The target is ferredoxin:thioredoxin reductase.

Target sequence: MSKTKKEKNIEDTRKFVEMVAKKNAWKLTRDVEFLDSIIDGLNANYNRYGYYSCPCRDGDGVKEEDKDIICPCDYCIPDQEEYGHCYCGLYLTQDFYDSGKETQGIPERRPL

Starting nanobody, numbered sequentially: EVQLVESGGGLVQAGGSLRLSCVASGITVRLYYMAWYRQPPGNERDWVATIFSHNIEYADSVKGRFTVSRDNAKNTLYLQMNSLEPEDTATYYCWDKFHQIWGQGTLVTVSS

In silico complex, binder last:
């Protein structure tokens, strides 16, 4: 799969995730191995599609159709409000992080 | 590198059960987005089930009959197939979305 734009490496993607969390006052999952796997998935998606599509969902690979699941996805805030963490389990509210609870599977909020 | 090896396929009578295995190397099945697909003879690959984190999804055609699970200690993904029908005859593949890697497949033949 060939790309004409600058590729991202793992450290670029980690910095992106950390910046998103900092900007939104969110915490990242305590599960460091899982965090690394999500970063790997985001990095692969960026290099494949040209944007950080959610690695926990099967997007269409067309940016216009995937806009709602570009990290951080449109559902991240309402999921955090209801469950304390996003669908992927990557981003946590401060309270959830402080609780020490493990993330759980939550219902898909994405329509259709 | 990432390798996936399926096994457990064979000939089974309608109504029977089989458990397929997908042994992974180069990734950790607990941490990665993985799926089962199947390719009936002469047809395209059809999605069967997906597992990532705490989230498991099934195609409508197999829901209630098939169950995905994993054994993290053996780094193995399973597909338990019950109440098999002739229409389930296919080569079954394990897939790692992040790396876009397929296994070699294991053939399941369901006889009437």
């Amino acid at each position: 799969m060939s790309k004409t734009k600058k590729e991202k490496n793992i450290e670029d993607t980690r910095k992106f995730v950390e910046m998103v969390a900092k900007k939104n006052a969110w915490k990242l999952t305590r599960d460091v191995e899982f965090l690394d796997s999500i970063i790997d998935g985001l990095n692969a998606n960026y290099n494949r599609y040209g944007y950080y599509s959610c690695p926990c969902r099967d997007g269409d690979g067309v940016k216009e159709e995937d806009k709602d699941i570009i990290c951080p996805c449109d559902y991240c805030i309402p999921d955090q409000e209801e469950y304390g963490h996003c669908y992927c389990g990557l981003y946590l509210t401060q309270d959830f992080y402080d609780s020490g609870k493990e993330t759980q599977g939550i219902p898909e909020r994405r329509p259709l | 590198e990432v390798q996936l090896v399926e096994s457990g396929g064979g000939l089974v009578q309608a109504g029977g059960s089989l458990r397929l295995s997908c042994v992974a190397s180069g990734i950790t099945v607990r941490l990665y987005y993985m799926a089962w697909y199947r390719q009936p003879p002469g047809n395209e690959r059809d999605w069967v089930a997906t597992i990532f984190s705490h989230n498991i999804e099934y195609a409508d055609s197999v829901k209630g009959r098939f169950t995905v699970s994993r054994d993290n200690a053996k780094n193995t993904l399973y597909l338990q197939m019950n109440s098999l029908e002739p229409e389930d005859t296919a080569t079954y593949y394990c897939w790692d979305k992040f790396h876009q890697i397929w296994g070699q497949g294991t053939l399941v033949t369901v006889s009437s």

All structures and effects here are predicted; none has been measured.

Is predicted binding gained or reduced with F to Y at binder position 98, in CDR3? Neither; it is about unchanged. Y98 packs on target G41 and P55 and hydrogen-bonds to the P55 backbone, whereas the starting design cannot be placed reliably. Even so, the start remains the reference, the best design so far.

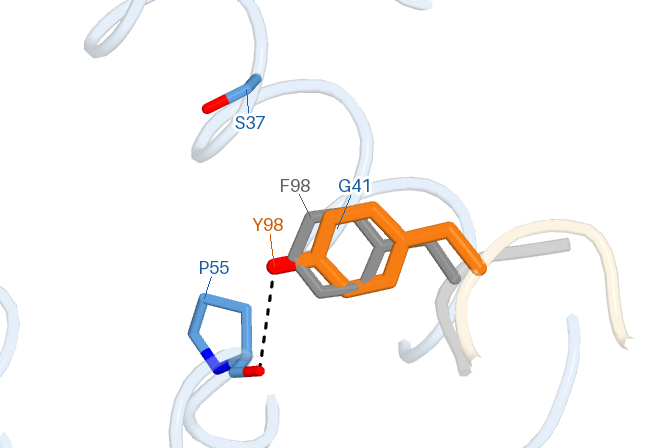
F to Y at position 98, with the old side chain gray, the new one orange, and target S37, G41 and P55 blue. The close-ups each come from a single predicted structure, whose polar contacts are dashed; only those that persist from model to model count as bonds in the text.

Does L to P at position 31, in CDR1, undermine the reference? Yes, it weakens predicted binding. Proline restricts the backbone and removes its hydrogen-bond donor, but neither design settles on the target, so the cause is uncertain.

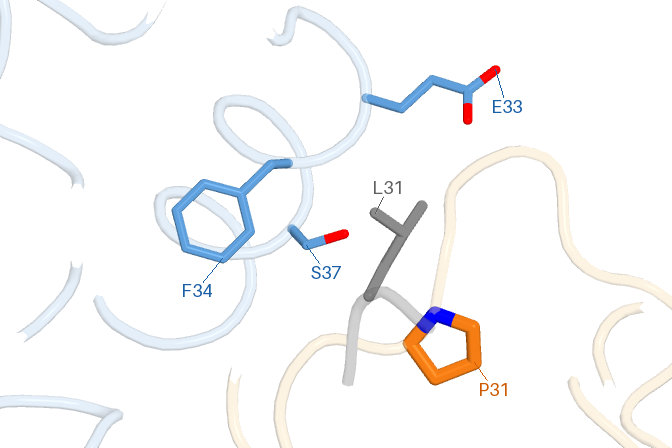
L to P at position 31, with target E33, F34 and S37.

How would you classify the variant with R to G at position 30, Y to F at 32 and H to Y at 54? Affinity-reducing, by prediction. No dependable pose emerges to explain the loss from these CDR1 and CDR2 substitutions.

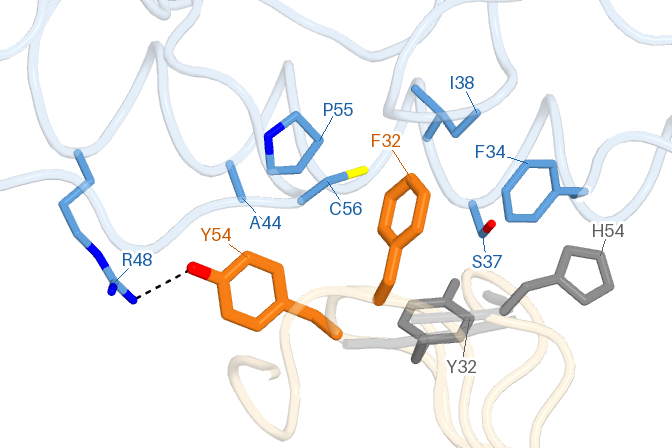
Y to F at position 32 and H to Y at 54, with target residues including F34, S37 and P55.

What is the expected effect of N to I at position 55, in CDR2? It is expected to diminish binding. A polar side chain becomes hydrophobic, but there are no trustworthy contacts to compare.

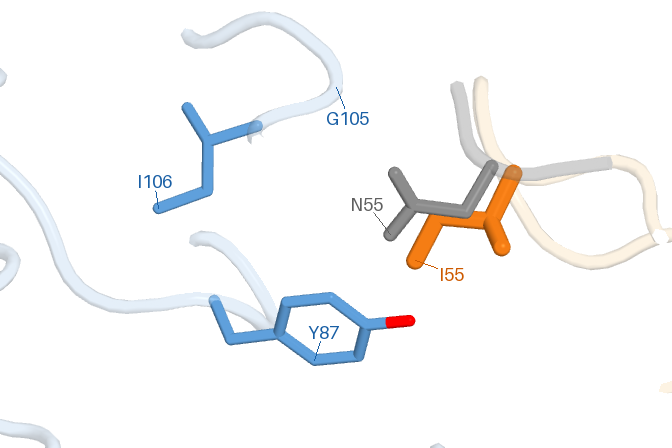
N to I at position 55, with target Y87, G105 and I106.

Do R to A at position 30, L to Q at 31 and F to G at 98 improve recognition? No, predicted recognition worsens. A charge and two hydrophobic side chains go at once, and the pose stays unresolved.

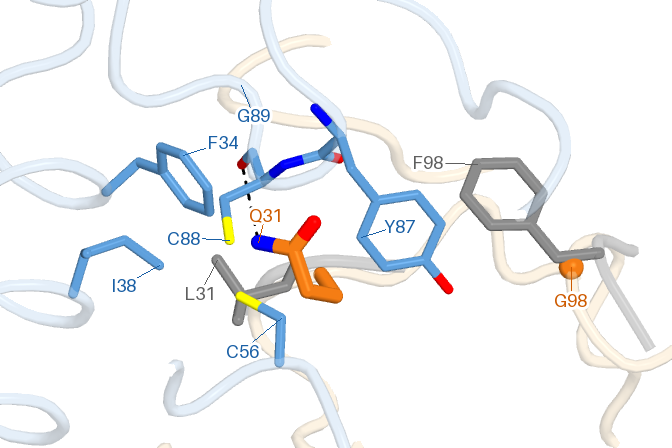
L to Q at position 31 and F to G at 98, with the old binder laid onto the new pose and target residues including F34, I38 and C56.

Is binding gained or reduced with H to D at position 54? Gained, in the model. The binder now has a credible pose, with D54 hydrogen-bonding to the backbone of target G105. A short carboxylate side chain plausibly suits this loop as a hydrogen-bond acceptor. This variant becomes the reference.

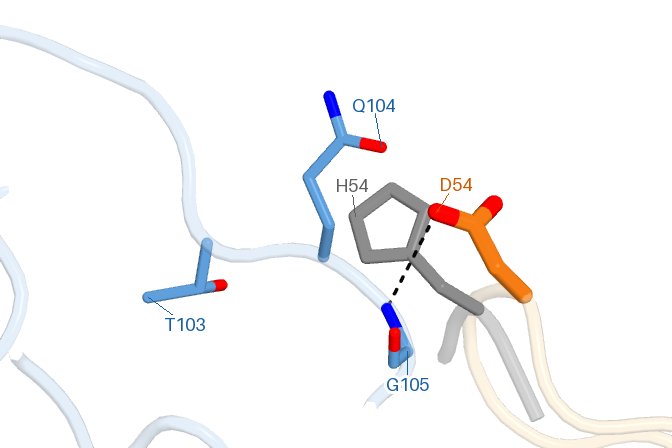
H to D at position 54, with target T103, Q104 and G105.

Do L to V at position 31, N to T at 55 and F to W at 98 undermine the reference? No, they build on it, with a large predicted gain. V31 keeps leucine's packing on target E33 and F34 and its backbone hydrogen bond to S37, and adds packing on S37. W98 keeps phenylalanine's packing on target G41 and P55, loses S37 and I38, and gains a backbone hydrogen bond to R48. T55, like the asparagine, only grazes the target.

Binder T28 and Y32 also gain packing on target E33 and D40, respectively, suggesting that CDR1 sits closer to the helix. The three substitutions share the credit and all enter the reference.

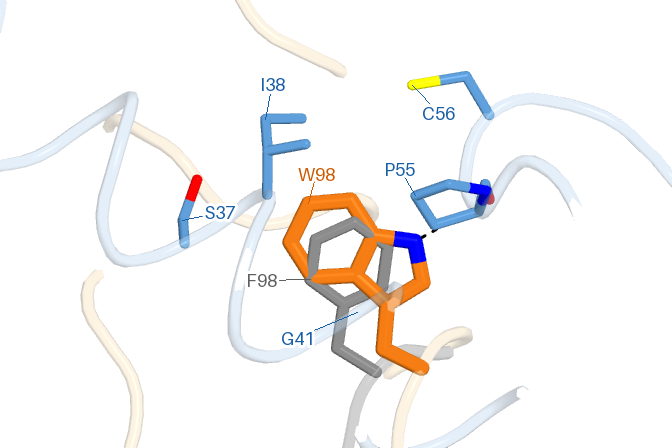
F to W at position 98, with target S37, I38, G41, P55 and C56.

Are V to L at position 31, M to I at 34 and D to H at 54 together affinity-enhancing, affinity-reducing or neutral? Strongly affinity-reducing, by prediction. L31 gives up packing on target S37, and binder T28 loses target E33. H54 hydrogen-bonds to the backbone of target T103 instead of G105, while binder residue 34 has no lasting contact either way. Undoing two earlier substitutions probably matters, and new packing of binder K97 on target D58 does not compensate.

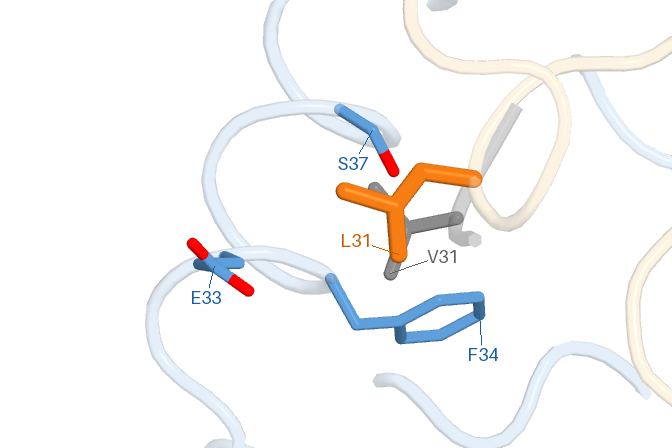
V to L at position 31, with target E33, F34 and S37.

What should we expect from W to M at position 98? Much weaker predicted binding. W98 rests on target G41 and P55, whereas the M98 variant has no reliable pose. Flexible methionine presumably cannot replace a broad, flat ring against that surface.

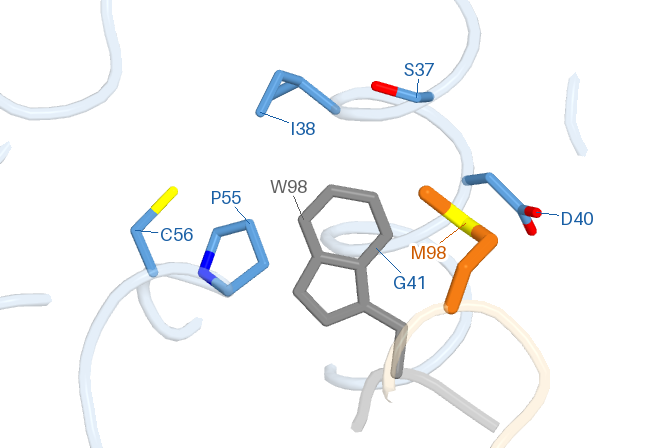
W to M at position 98, laid onto the earlier pose, with target residues including G41 and P55.

Do R to Q at position 30, V to T at 31 and Y to R at 33 improve recognition? No, predicted recognition worsens sharply, and the pose becomes uncertain. In the reference, R30 forms salt bridges with target D31 and E33, V31 packs on the helix, and Y33 packs on target C56. Losing the charge or either hydrophobic contact could be responsible.

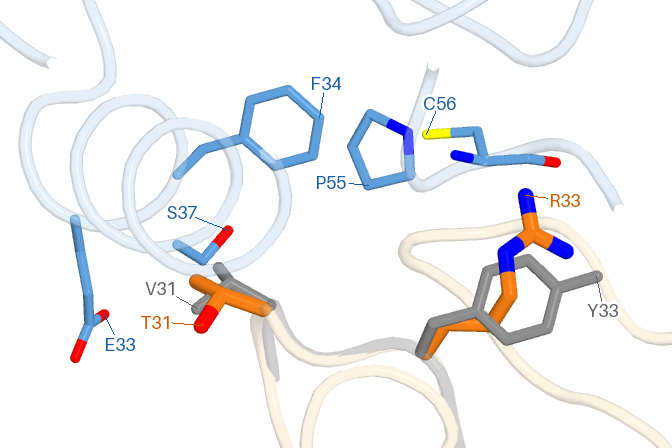
V to T at position 31 and Y to R at 33, laid onto the earlier pose, with target residues including F34, S37 and C56.

Is predicted binding gained or reduced with R to M at position 30, S to Q at 53 and H to L at 99? Greatly reduced, with no convincing pose. Methionine cannot form R30's salt bridges, and leucine cannot reproduce H99's hydrogen bond to target D40. Glutamine also adds bulk where S53 just brushes target F34. These effects cannot be separated.

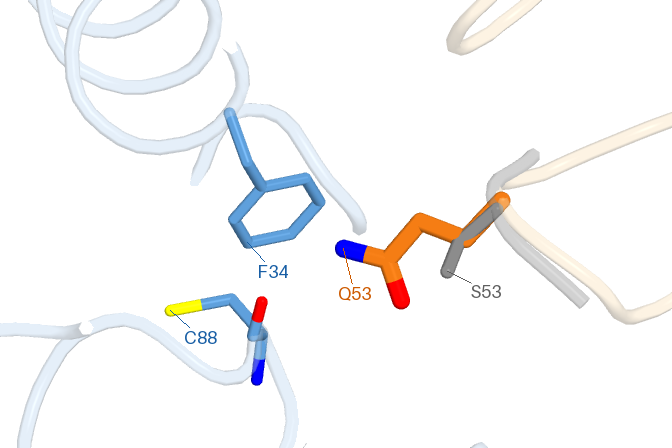
S to Q at position 53, laid onto the earlier pose, with target F34 and C88.

Do Y to R at position 33, D to H at 54 and W to N at 98 undermine the reference? Yes, predicted binding falls steeply. R33 trades packing on target C56 for a hydrogen bond to its backbone and a salt bridge with D58. N98 adds a hydrogen bond to the target S37 backbone but loses P55, and H54 again bonds to target T103 rather than G105. The new polar contacts apparently do not repay what is lost.

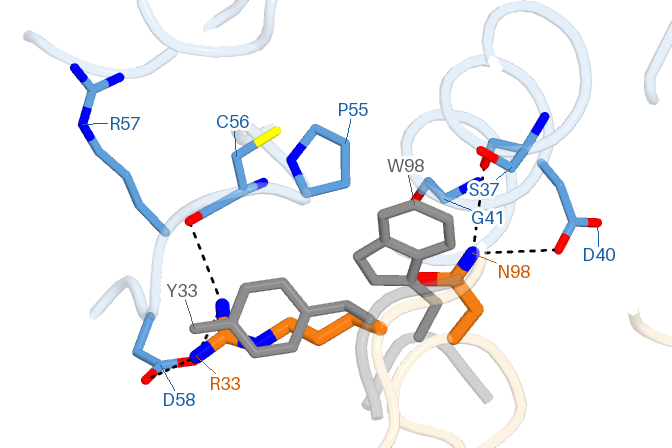
W to N at position 98 and Y to R at 33, with target residues including S37, P55, C56 and D58.

How would you classify T to A at position 28 with Y to K at 32 and H to R at 99? Strongly affinity-reducing in the model, which no longer places the binder reliably. T28 packs on target E33, while Y32 and H99 both hydrogen-bond to target D40. Positive charges might seem suited to that aspartate, but this combination suggests that shape matters too.

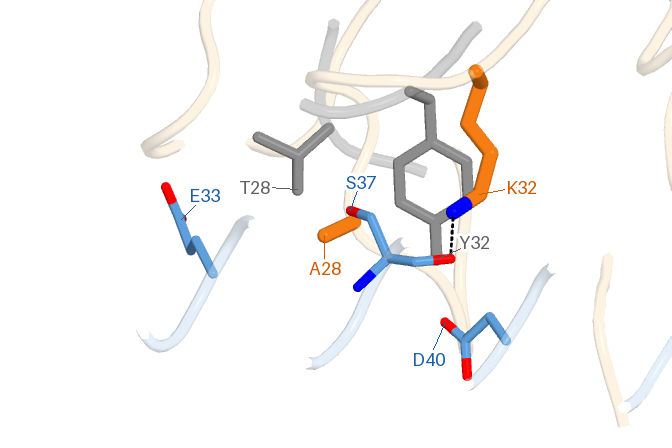
Y to K at position 32 and T to A at 28, laid out with target E33, S37 and D40.

What is the expected effect of F to L at position 52, in CDR2? It is expected to diminish binding greatly. F52 packs on target F34, I38 and C56, whereas L52 reaches only C56. The larger ring seems necessary to span this hydrophobic patch from helix to loop.

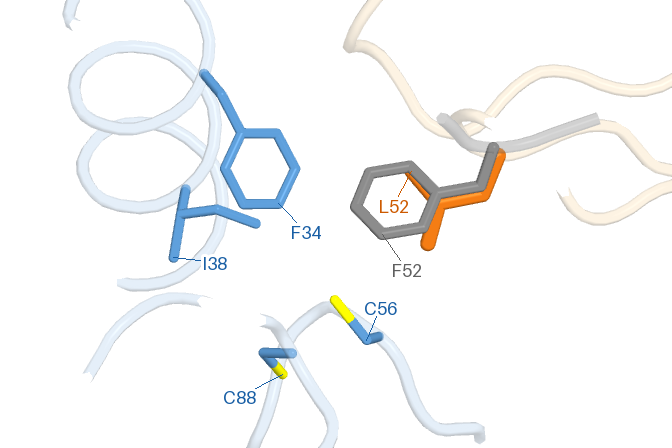
F to L at position 52, with target F34, I38, C56 and C88.

Do T to I at position 28, M to L at 34 and E to H at 57 improve recognition? Yes, predicted recognition improves. I28 packs on target E33 as threonine does, and binder residues 34 and 57 have no persistent target contact before or after. Removing a negative charge might help against an acidic target surface, but these contacts do not explain the gain. All three substitutions join the reference.

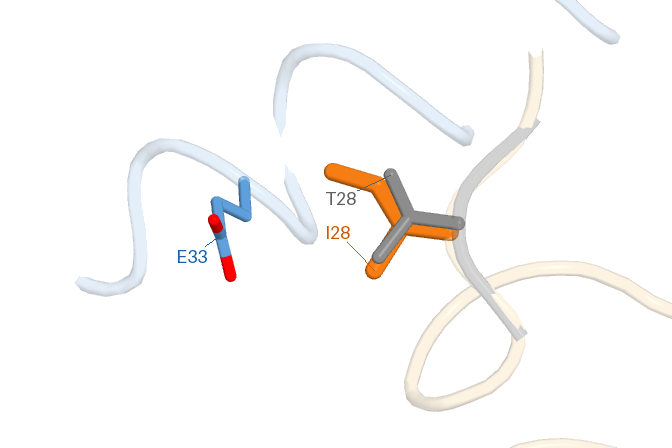
T to I at position 28, with target E33.

Is predicted binding gained or reduced with Y to N at position 32? Greatly reduced. Y32 packs on target S37 and D40 and hydrogen-bonds to D40, while the N32 variant has no dependable pose. Asparagine can hydrogen-bond too, but probably lacks the ring's reach and packing surface.

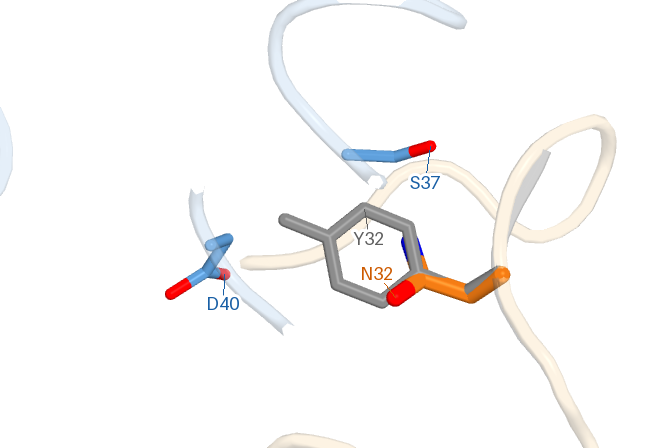
Y to N at position 32, laid onto the earlier pose, with target S37 and D40.

The best design overall carries I28, V31, L34, D54, T55, H57 and W98. It has a confidently modelled interface and far better predicted binding than the start.

Final sequence: EVQLVESGGGLVQAGGSLRLSCVASGIIVRVYYLAWYRQPPGNERDWVATIFSDTIHYADSVKGRFTVSRDNAKNTLYLQMNSLEPEDTATYYCWDKWHQIWGQGTLVTVSS

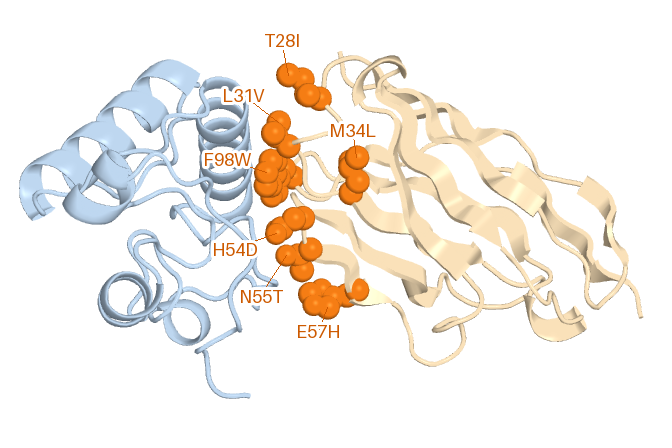
The final complex, with the target pale blue, the binder pale orange and side chains that differ from the start as orange spheres.

The predictions favor aromatic side chains along the target's helix and neighboring loop. Single substitutions support this most directly for binder W98, which finally covers target S37, I38, G41 and P55; F52, against target F34, I38 and C56; and Y32, against target S37 and D40. Compact hydrophobic V31, I28 and aromatic Y33 extend the packing, though their individual contributions are not isolated.

Around this core, the favored design pairs binder R30 with target D31 and E33, K97 with target D58, and H99 with target D40. Binder D54 reaches the target G105 backbone and is preferred to histidine. The predictions argue against replacing the interface rings with smaller or more flexible side chains and, less directly, against removing R30's charge or trading packing for extra polar contacts.